Designing a small binder for HMF1

Our target is the protein HMF1 from leotiomyceta: MSATPVFTKNAAPPAGPYSQAIKTPTTIYCSGQIPCDAEGNLVEGTIQEKTAACIANLKAVLEEAGSGIEKVVKVNAFLTDMANFAAMNEEYAKWFVHKPARSCVAVKQLPKGVDVEIECIALP

We start from this minibinder: SEFRREVREAIFAGDLDRFARLMEPVADSDALFEALGPKAGRIFMNYMILKQEREKGEDTSEDVADLRELLS

A model of the two together, with the target as the first chain:
């Protein structure tokens, strides 16, 4: 069984020495994405816009791996305040129409002081 | 930093073997990642893409040019 690092210039660059995803024959494990564009700049705006930026990064990484959003089976969503849960869900539902398994939690802090981060696991 | 300068010298010389040897430990060291300085994430990502291209025997010229720009 092999594990192949996945990198694409179409998603936010890594903020540290890690892969954007690891692809195995059965499973693609994507790193968490903060609301950052492919140039490395934080995306400002509503929670909906930030959520969209996170998921757009995941989409680009998954497409590089030969997969897609529709093949996501598990999502972890991280917020710094659960008051943002409904707003995050409003945008999230537009992308994950197939309703993969999900955990959503509020954490004390996220990288670069952002208020939302999303990671996923997908089939090839 | 001294590390960034060494990395820059290797890529500008086109010495891809030296560049790869310098960059290989970056995956295991937050300190080396930070020593890459401005655009460290993009530099690291382009290194990983270049590494995959070399392993597959693919054309590396665009990624070398991108690295030179990032390290200018």
């Amino acid at each position: 069984m092999s594990a192949t690092p996945v990198f694409t210039k179409n998603a936010a660059p890594p903020a540290g020495p890690y892969s954007q995803a690891i692809k195995t024959p059965t499973t693609i494990y994507c790193s968490g994405q903060i609301p950052c564009d492919a140039e490395g700049n934080l995306v400002e705006g509503t929670i909906q816009e930030k959520t969209a930026a996170c998921i757009a990064n995941l989409k680009a990484v998954l497409e590089e791996a030969g997969s897609g959003i529709e093949k996501v089976v598990k999502v972890n969503a991280f917020l710094t305040d659960m008051a943002n849960f409904a707003a995050m869900n409003e945008e999230y539902a537009k992308w994950f129409v197939h309703k993969p398994a999900r955990s959503c939690v509020a954490v004390k802090q996220l990288p670069k002081g952002v208020d939302v981060e999303i990671e996923c696991i997908a089939l090839p | 930093s001294e590390f960034r300068r060494e990395v820059r010298e290797a890529i500008f010389a086109g010495d891809l073997d030296r560049f790869a040897r310098l960059m290989e430990p970056v995956a295991d060291s937050d300190a080396l990642f930070e020593a890459l300085g401005p655009k460290a994430g993009r530099i690291f990502m382009n290194y990983m893409i270049l590494k995959q291209e070399r392993e597959k025997g693919e054309d590396t010229s665009e990624d070398v040019a991108d690295l030179r720009e990032l390290l200018s």

The structures are models, and every shift in binding is a computed prediction that no measurement has confirmed.

1. We begin with G41E, where the binder's Gly41, in helix 4, grazes the target's Pro13 and Pro14. This mutant is predicted to bind more weakly than the parent, our starting design. Its placement on the target becomes uncertain, perhaps because a charged side chain fits poorly so close to the prolines.

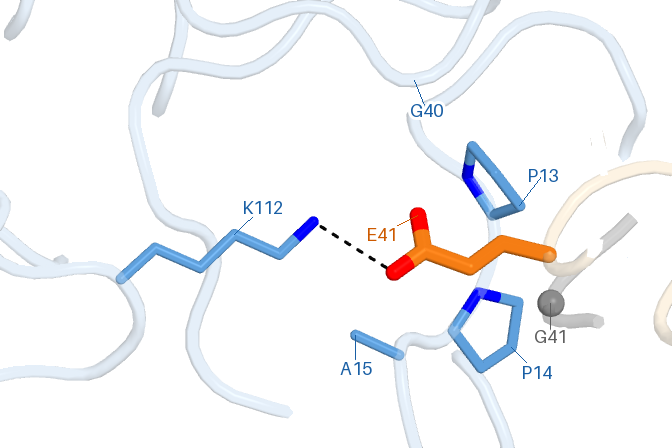
G41E near the target's Pro13, Pro14 and Ala15, with the old side chain gray, the new one orange and target residues blue. In every panel, a dashed line is a polar contact in that particular model; only those that persist from model to model count as bonds in the text.

2. Next is F33Q/M48A. The binder's Phe33, in helix 3, lies across the target's Ala15, Gly16 and Pro17, while Met48, in helix 4, rests against target Phe7. Under this pair, predicted affinity falls sharply. No reliable pose emerges. Both mutations remove hydrophobic surface, so either could be responsible.

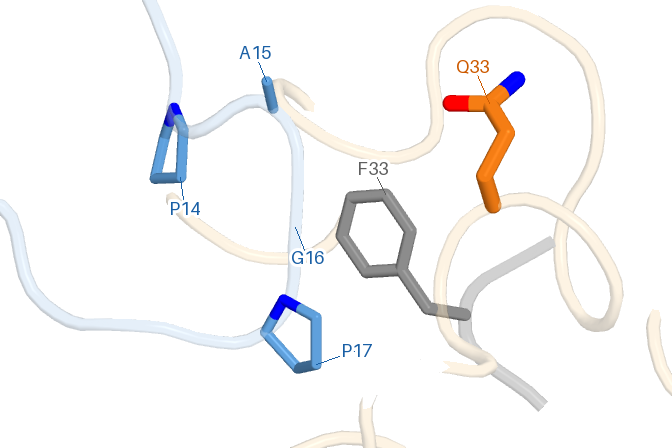
F33Q, overlaid on the parent's pose, beside target residues Pro14 to Pro17.

3. Now take M48L alone, changing that same partner of the target's Phe7. Think of it as a large downgrade to predicted binding. The model cannot settle on a pose. Leucine is still hydrophobic, so Phe7 may need the reach and flexibility of unbranched methionine.

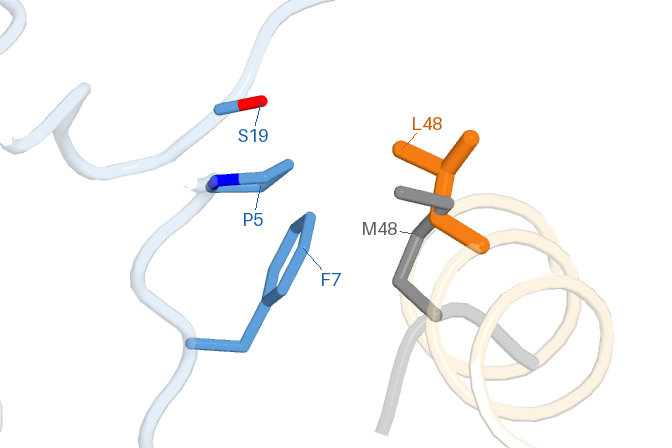
M48L with the target's Pro5, Phe7 and Ser19.

4. In R42N/M48L/D63G, the Met48 mutation comes with two others. Binder Arg42, in helix 4, touches target Pro13 and forms a salt bridge with Glu39; Asp63, in helix 5, pairs with target Lys9. The mutant is a far weaker binder by prediction, again without a dependable pose. M48L alone does as much, so we learn little about its companions.

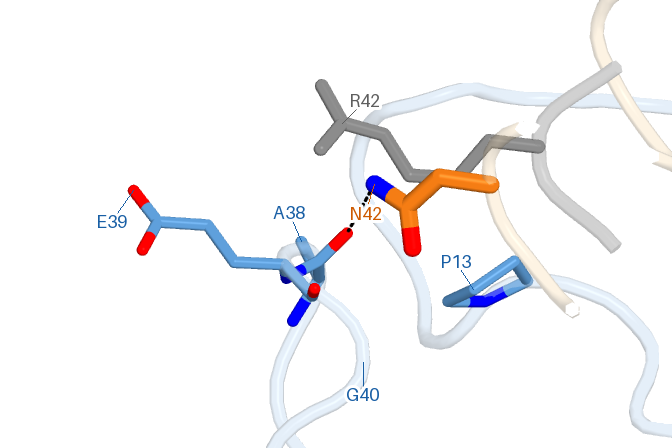
R42N near the target's Pro13, Ala38 and Glu39.

5. A27Q changes a helix 2 alanine that just brushes the target's Pro17. Computed affinity moves upward, and this mutant becomes the parent. Gln27 also only brushes Pro17, so the contacts do not explain the gain.

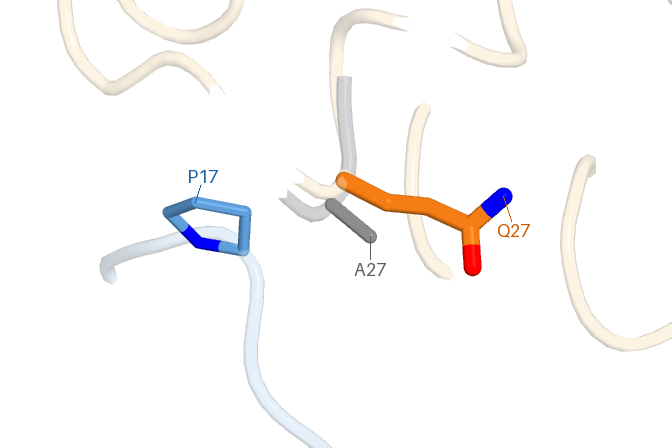
A27Q beside the target's Pro17.

6. With F33M/G41R/F44I we revisit Phe33, on the target's Ala15 to Pro17, and Gly41, near Pro13 and Pro14. We also change Phe44, in helix 4, which contacts target Phe7 and Pro17. The predictions make this a major downgrade. Arg41 reaches the target's Pro13, Ala15 and Gly16, but neither Met33 nor Ile44 keeps a lasting contact. Losing the two aromatic rings plausibly costs more than the arginine adds.

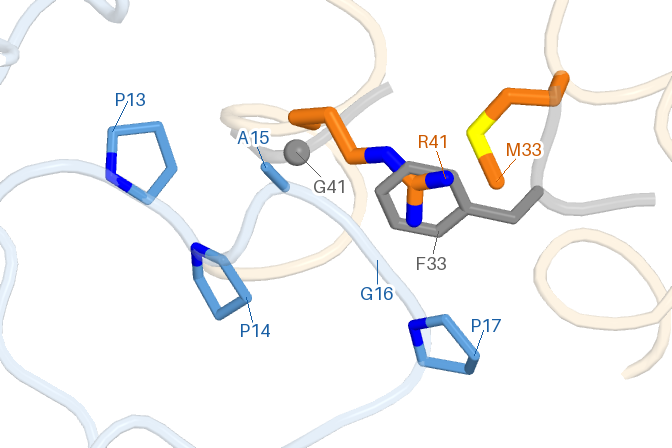
G41R and F33M along target residues Pro13 to Pro17.

7. R42L replaces the arginine lying against the target's Pro13 and Glu39. This mutant is predicted to bind much like the parent, which we keep. Leu42 holds on to Pro13 and lets go of Glu39, suggesting that a positive charge is dispensable here.

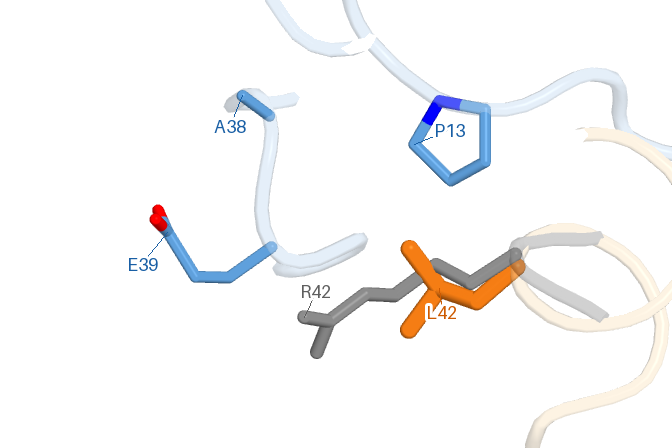
R42L with the target's Pro13, Ala38 and Glu39.

8. F44Y/M45L alters neighbors in helix 4. Phe44 meets the target's Phe7 and Pro17, and Met45 sits among target Phe7, Thr8, Lys9, Pro13 and Pro14. Predicted affinity rises, and we carry both mutations forward. Each new side chain keeps the same partners. Tyrosine preserves the ring and leucine the hydrophobic bulk, so a subtly better fit is possible, though we cannot say which mutation helps.

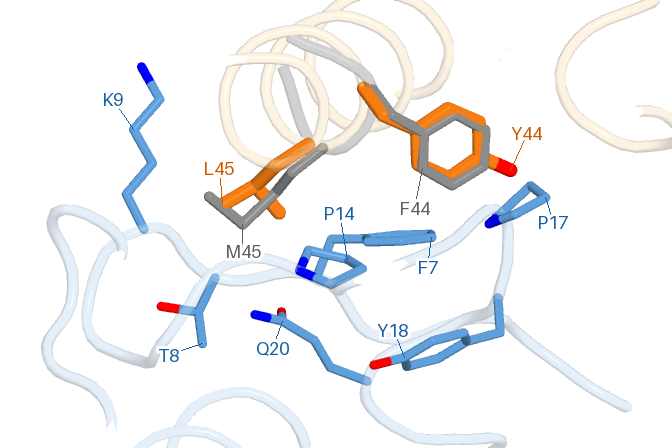
M45L and F44Y with the target's Phe7, Lys9, Pro14 and Pro17.

9. Now comes D17E/R42L/D63E. The binder's Asp17, in helix 2, has no regular target partner; Arg42 touches target Pro13 and Glu39, and Asp63 pairs with Lys9. Think of this trio as a predicted upgrade, and our new parent. Glu17 stays out of contact and Leu42 keeps Pro13. Glu63 both pairs with Lys9 and lies against it, and the binder's Glu62 gains a salt bridge to that lysine. Since R42L was neutral earlier, the longer acid at 63 is an appealing explanation, but it is not isolated.

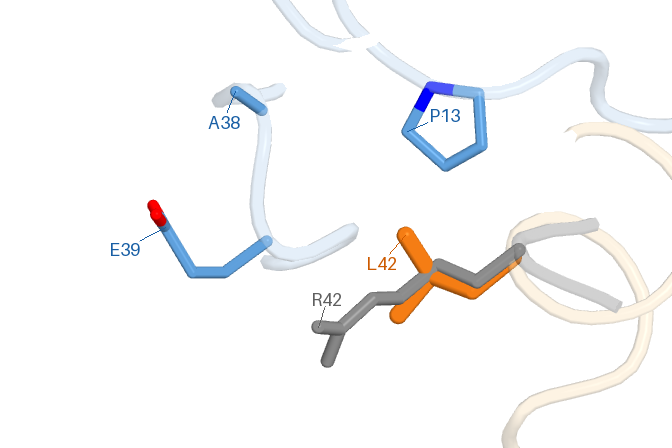
R42L near the target's Pro13, Ala38 and Glu39.

10. Consider D30W/F33V/L42T. In helix 3, Asp30 grazes the target's Pro17 and Phe33 covers Ala15 to Pro17; Leu42 rests on target Pro13. The mutant is expected to bind far more weakly than the parent. Trp30 now lies on Ala15 to Pro17, but Val33 loses its hold, and Thr42 only skims Pro13 and Glu39. A ring at 30 apparently cannot make up for the smaller side chains at 33 and 42.

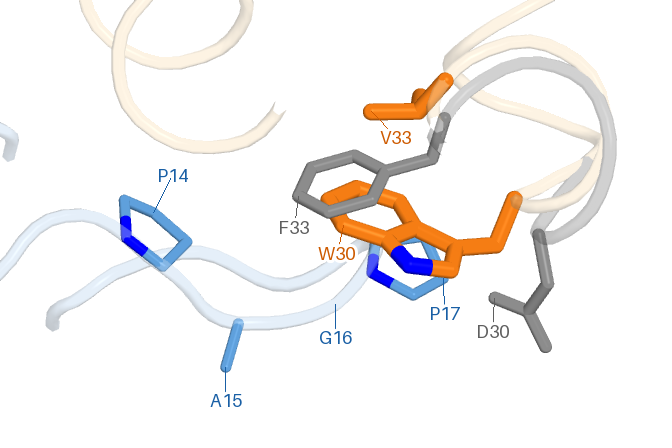
D30W and F33V beside target residues Pro14 to Pro17.

11. I49F changes the helix 4 isoleucine that sits against the target's Phe7 and Lys9. Modelled affinity drops steeply. Phe49 keeps both partners and adds Thr8, yet the binder's Gln52 loses its hydrogen bond to the backbone of target Pro5. Glu62 also loses its salt bridge with Lys9, and Glu63 its packing there. The larger ring probably pushes neighboring contacts apart.

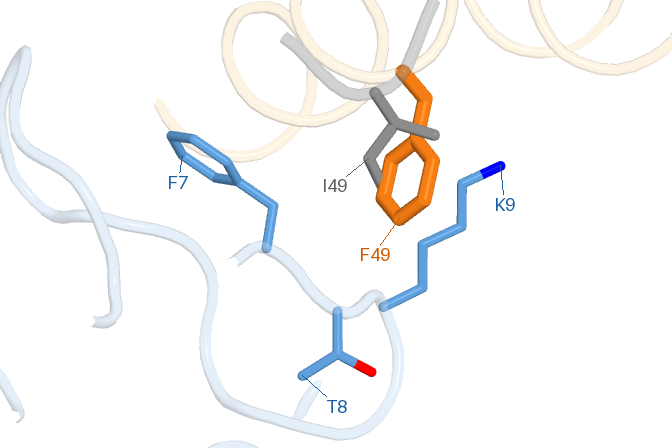
I49F with the target's Phe7, Thr8 and Lys9.

12. D30E lengthens the acid at the edge of the target's Pro17. Think of it as neutral for predicted binding. Glu30 makes fuller contact with Pro17, but this seems to add little, and the parent stays.

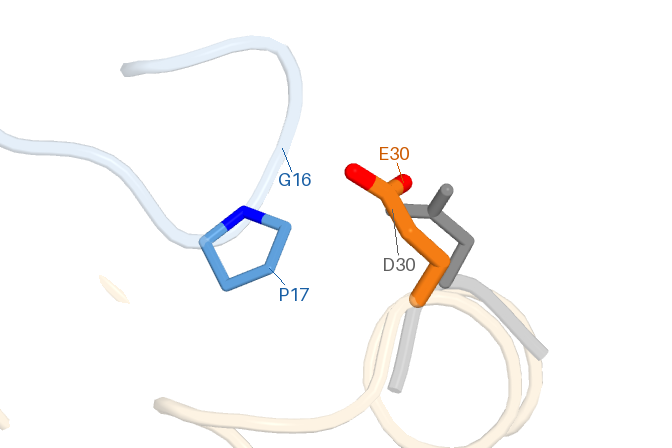
D30E near the target's Gly16 and Pro17.

13. E62A removes a helix 5 glutamate that forms a salt bridge with the target's Lys9. The mutant is computed to bind about as well as the parent, and we leave it aside. Ala62 hardly reaches the lysine. Presumably the binder's Glu63 and Asp66 already supply enough negative charge.

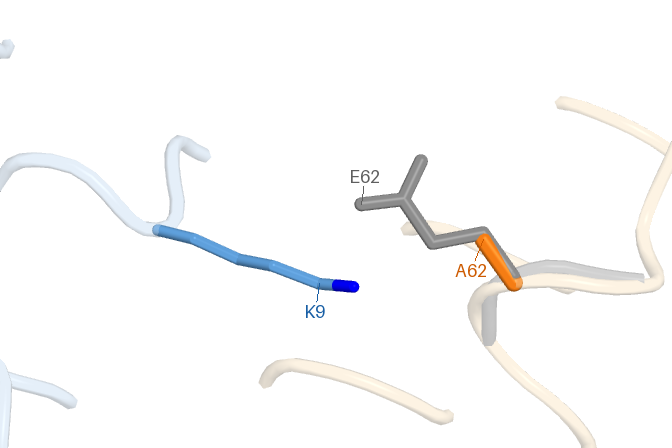
E62A beside the target's Lys9.

14. In Q27Y/F33W/L42R, we change Gln27, at the fringe of target Pro17, Phe33, on Ala15 to Pro17, and Leu42, on Pro13. Predicted affinity moves a long way down. Tyr27 remains peripheral, and Arg42 regains Glu39. Trp33 keeps Ala15 and Gly16 but misses Pro17, and the binder's Tyr44 loses that proline too. Arginine was tolerated at 42 before, so an oversized tryptophan is the likeliest suspect.

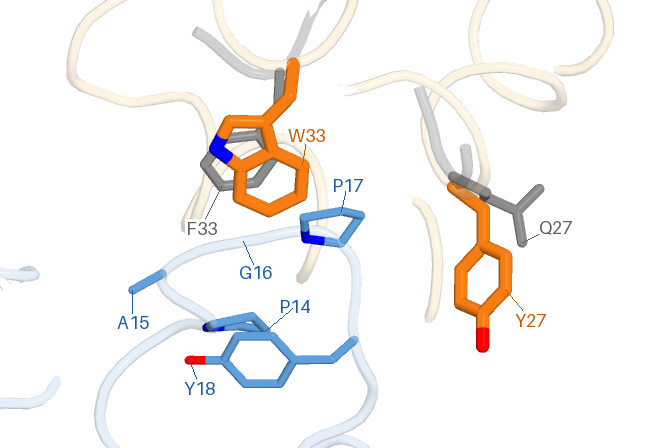
F33W and Q27Y with target residues Pro14 to Tyr18.

15. Next is L45M/I49K/E62Y. Leu45 contacts the target's Phe7 to Lys9, Pro13 and Pro14; Ile49 touches Phe7 and Lys9, and Glu62 pairs with Lys9. This is a severe downgrade in the predictions, with no trustworthy pose. Met45 served earlier parents and Glu62 could be spared, which points tentatively to Lys49, a positive charge beside the target's own lysine and a hydrophobic ring.

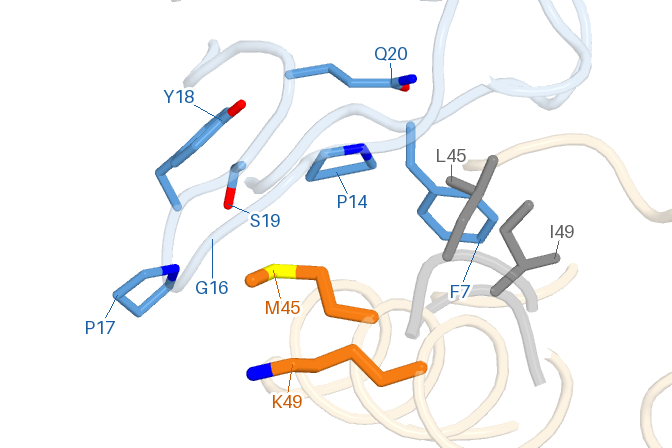
L45M and I49K with target residues including Phe7, Pro14 and Pro17.

16. F33R/E63A changes the ring over the target's Ala15 to Pro17 and the acid lying against Lys9. The mutant is a much weaker binder than the parent, as modelled. Its position is unresolved. Putting charge on a nonpolar patch and removing a salt bridge could each contribute.

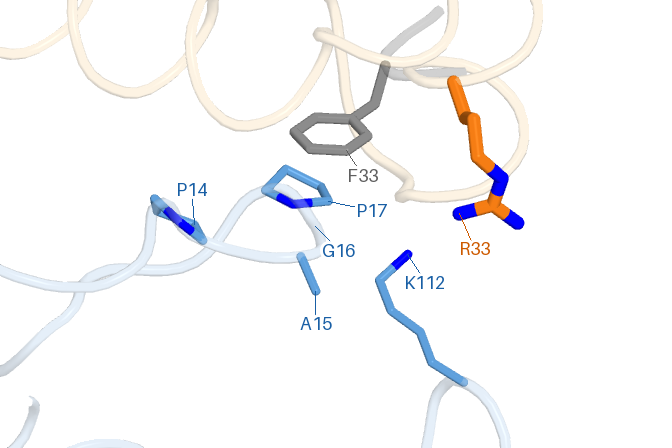
F33R, superimposed on the parent's pose, near the target's Pro14 to Pro17 and Lys112.

17. For L42F/Y44R, we start with Leu42 on the target's Pro13 and Tyr44 now on Pro14 and Pro17. Under these mutations, computed affinity falls heavily, and no convincing complex forms. Arginine may be a poor substitute for a ring against prolines, although crowding by Phe42 is also possible.

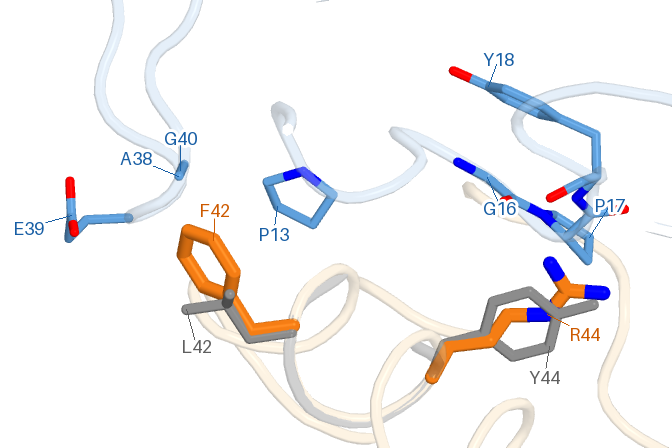
Y44R and L42F, placed on the parent's pose, with target residues including Pro13, Pro17 and Glu39.

18. I11L changes a helix 1 residue with no persistent target contact. Think of it as neutral for expected binding, so the parent stands. Leu11 also stays clear of the target, as we might expect for a conservative swap outside the interface.

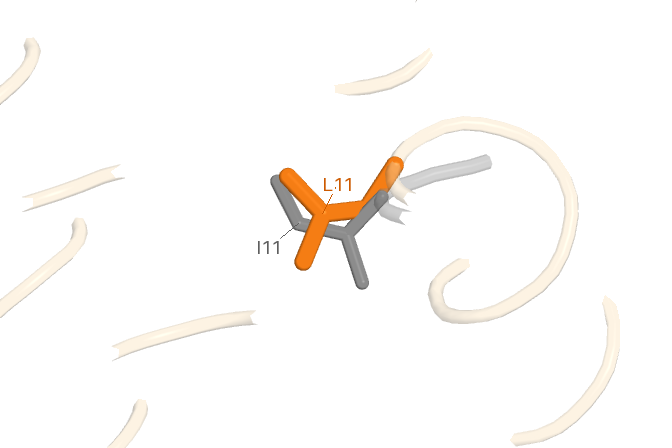
I11L, with no target residue near enough to draw.

Our best design is therefore mutant 9, carrying D17E/A27Q/R42L/F44Y/M45L/D63E. It has a confidently modelled interface and is predicted to bind far better than the starting design.

Here is its sequence: SEFRREVREAIFAGDLERFARLMEPVQDSDALFEALGPKAGLIYLNYMILKQEREKGEDTSEEVADLRELLS

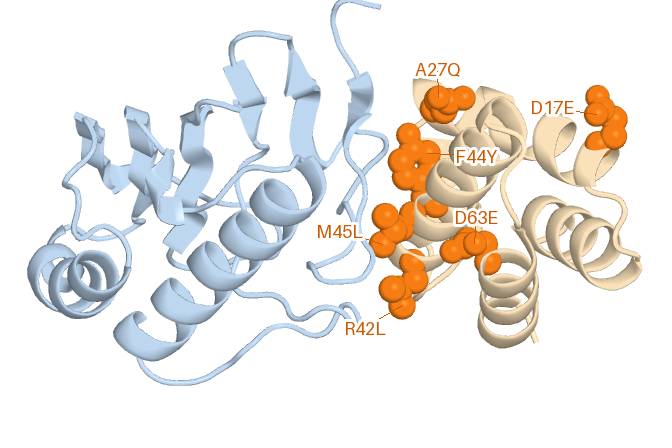
The final complex, with the target pale blue, the binder pale orange and side chains changed from the start as orange spheres.

So what does HMF1 want? The predictions favor hydrophobic side chains of the right shape against its Phe7 and its Pro13 to Pro17 loop. On the binder, that means phenylalanine at 33, tyrosine or phenylalanine at 44, leucine or methionine at 45, methionine at 48 and isoleucine at 49. Every mutant replacing Phe33 fares much worse, though each also carries other mutations.

Around the target's Lys9, the models favor acids at binder positions 63 and 66, along with a hydrogen bond from Asn46, while Gln52 holds the backbone of target Pro5. Asn46, Gln52 and Asp66 are never varied, so their importance is untested. Glutamine is preferred over alanine at 27, and there is some freedom at 30, 42 and 62.

The predictions argue most directly against glutamate at 41, leucine at 48 and phenylalanine at 49, and more tentatively against positive charge at 33, 44 or 49.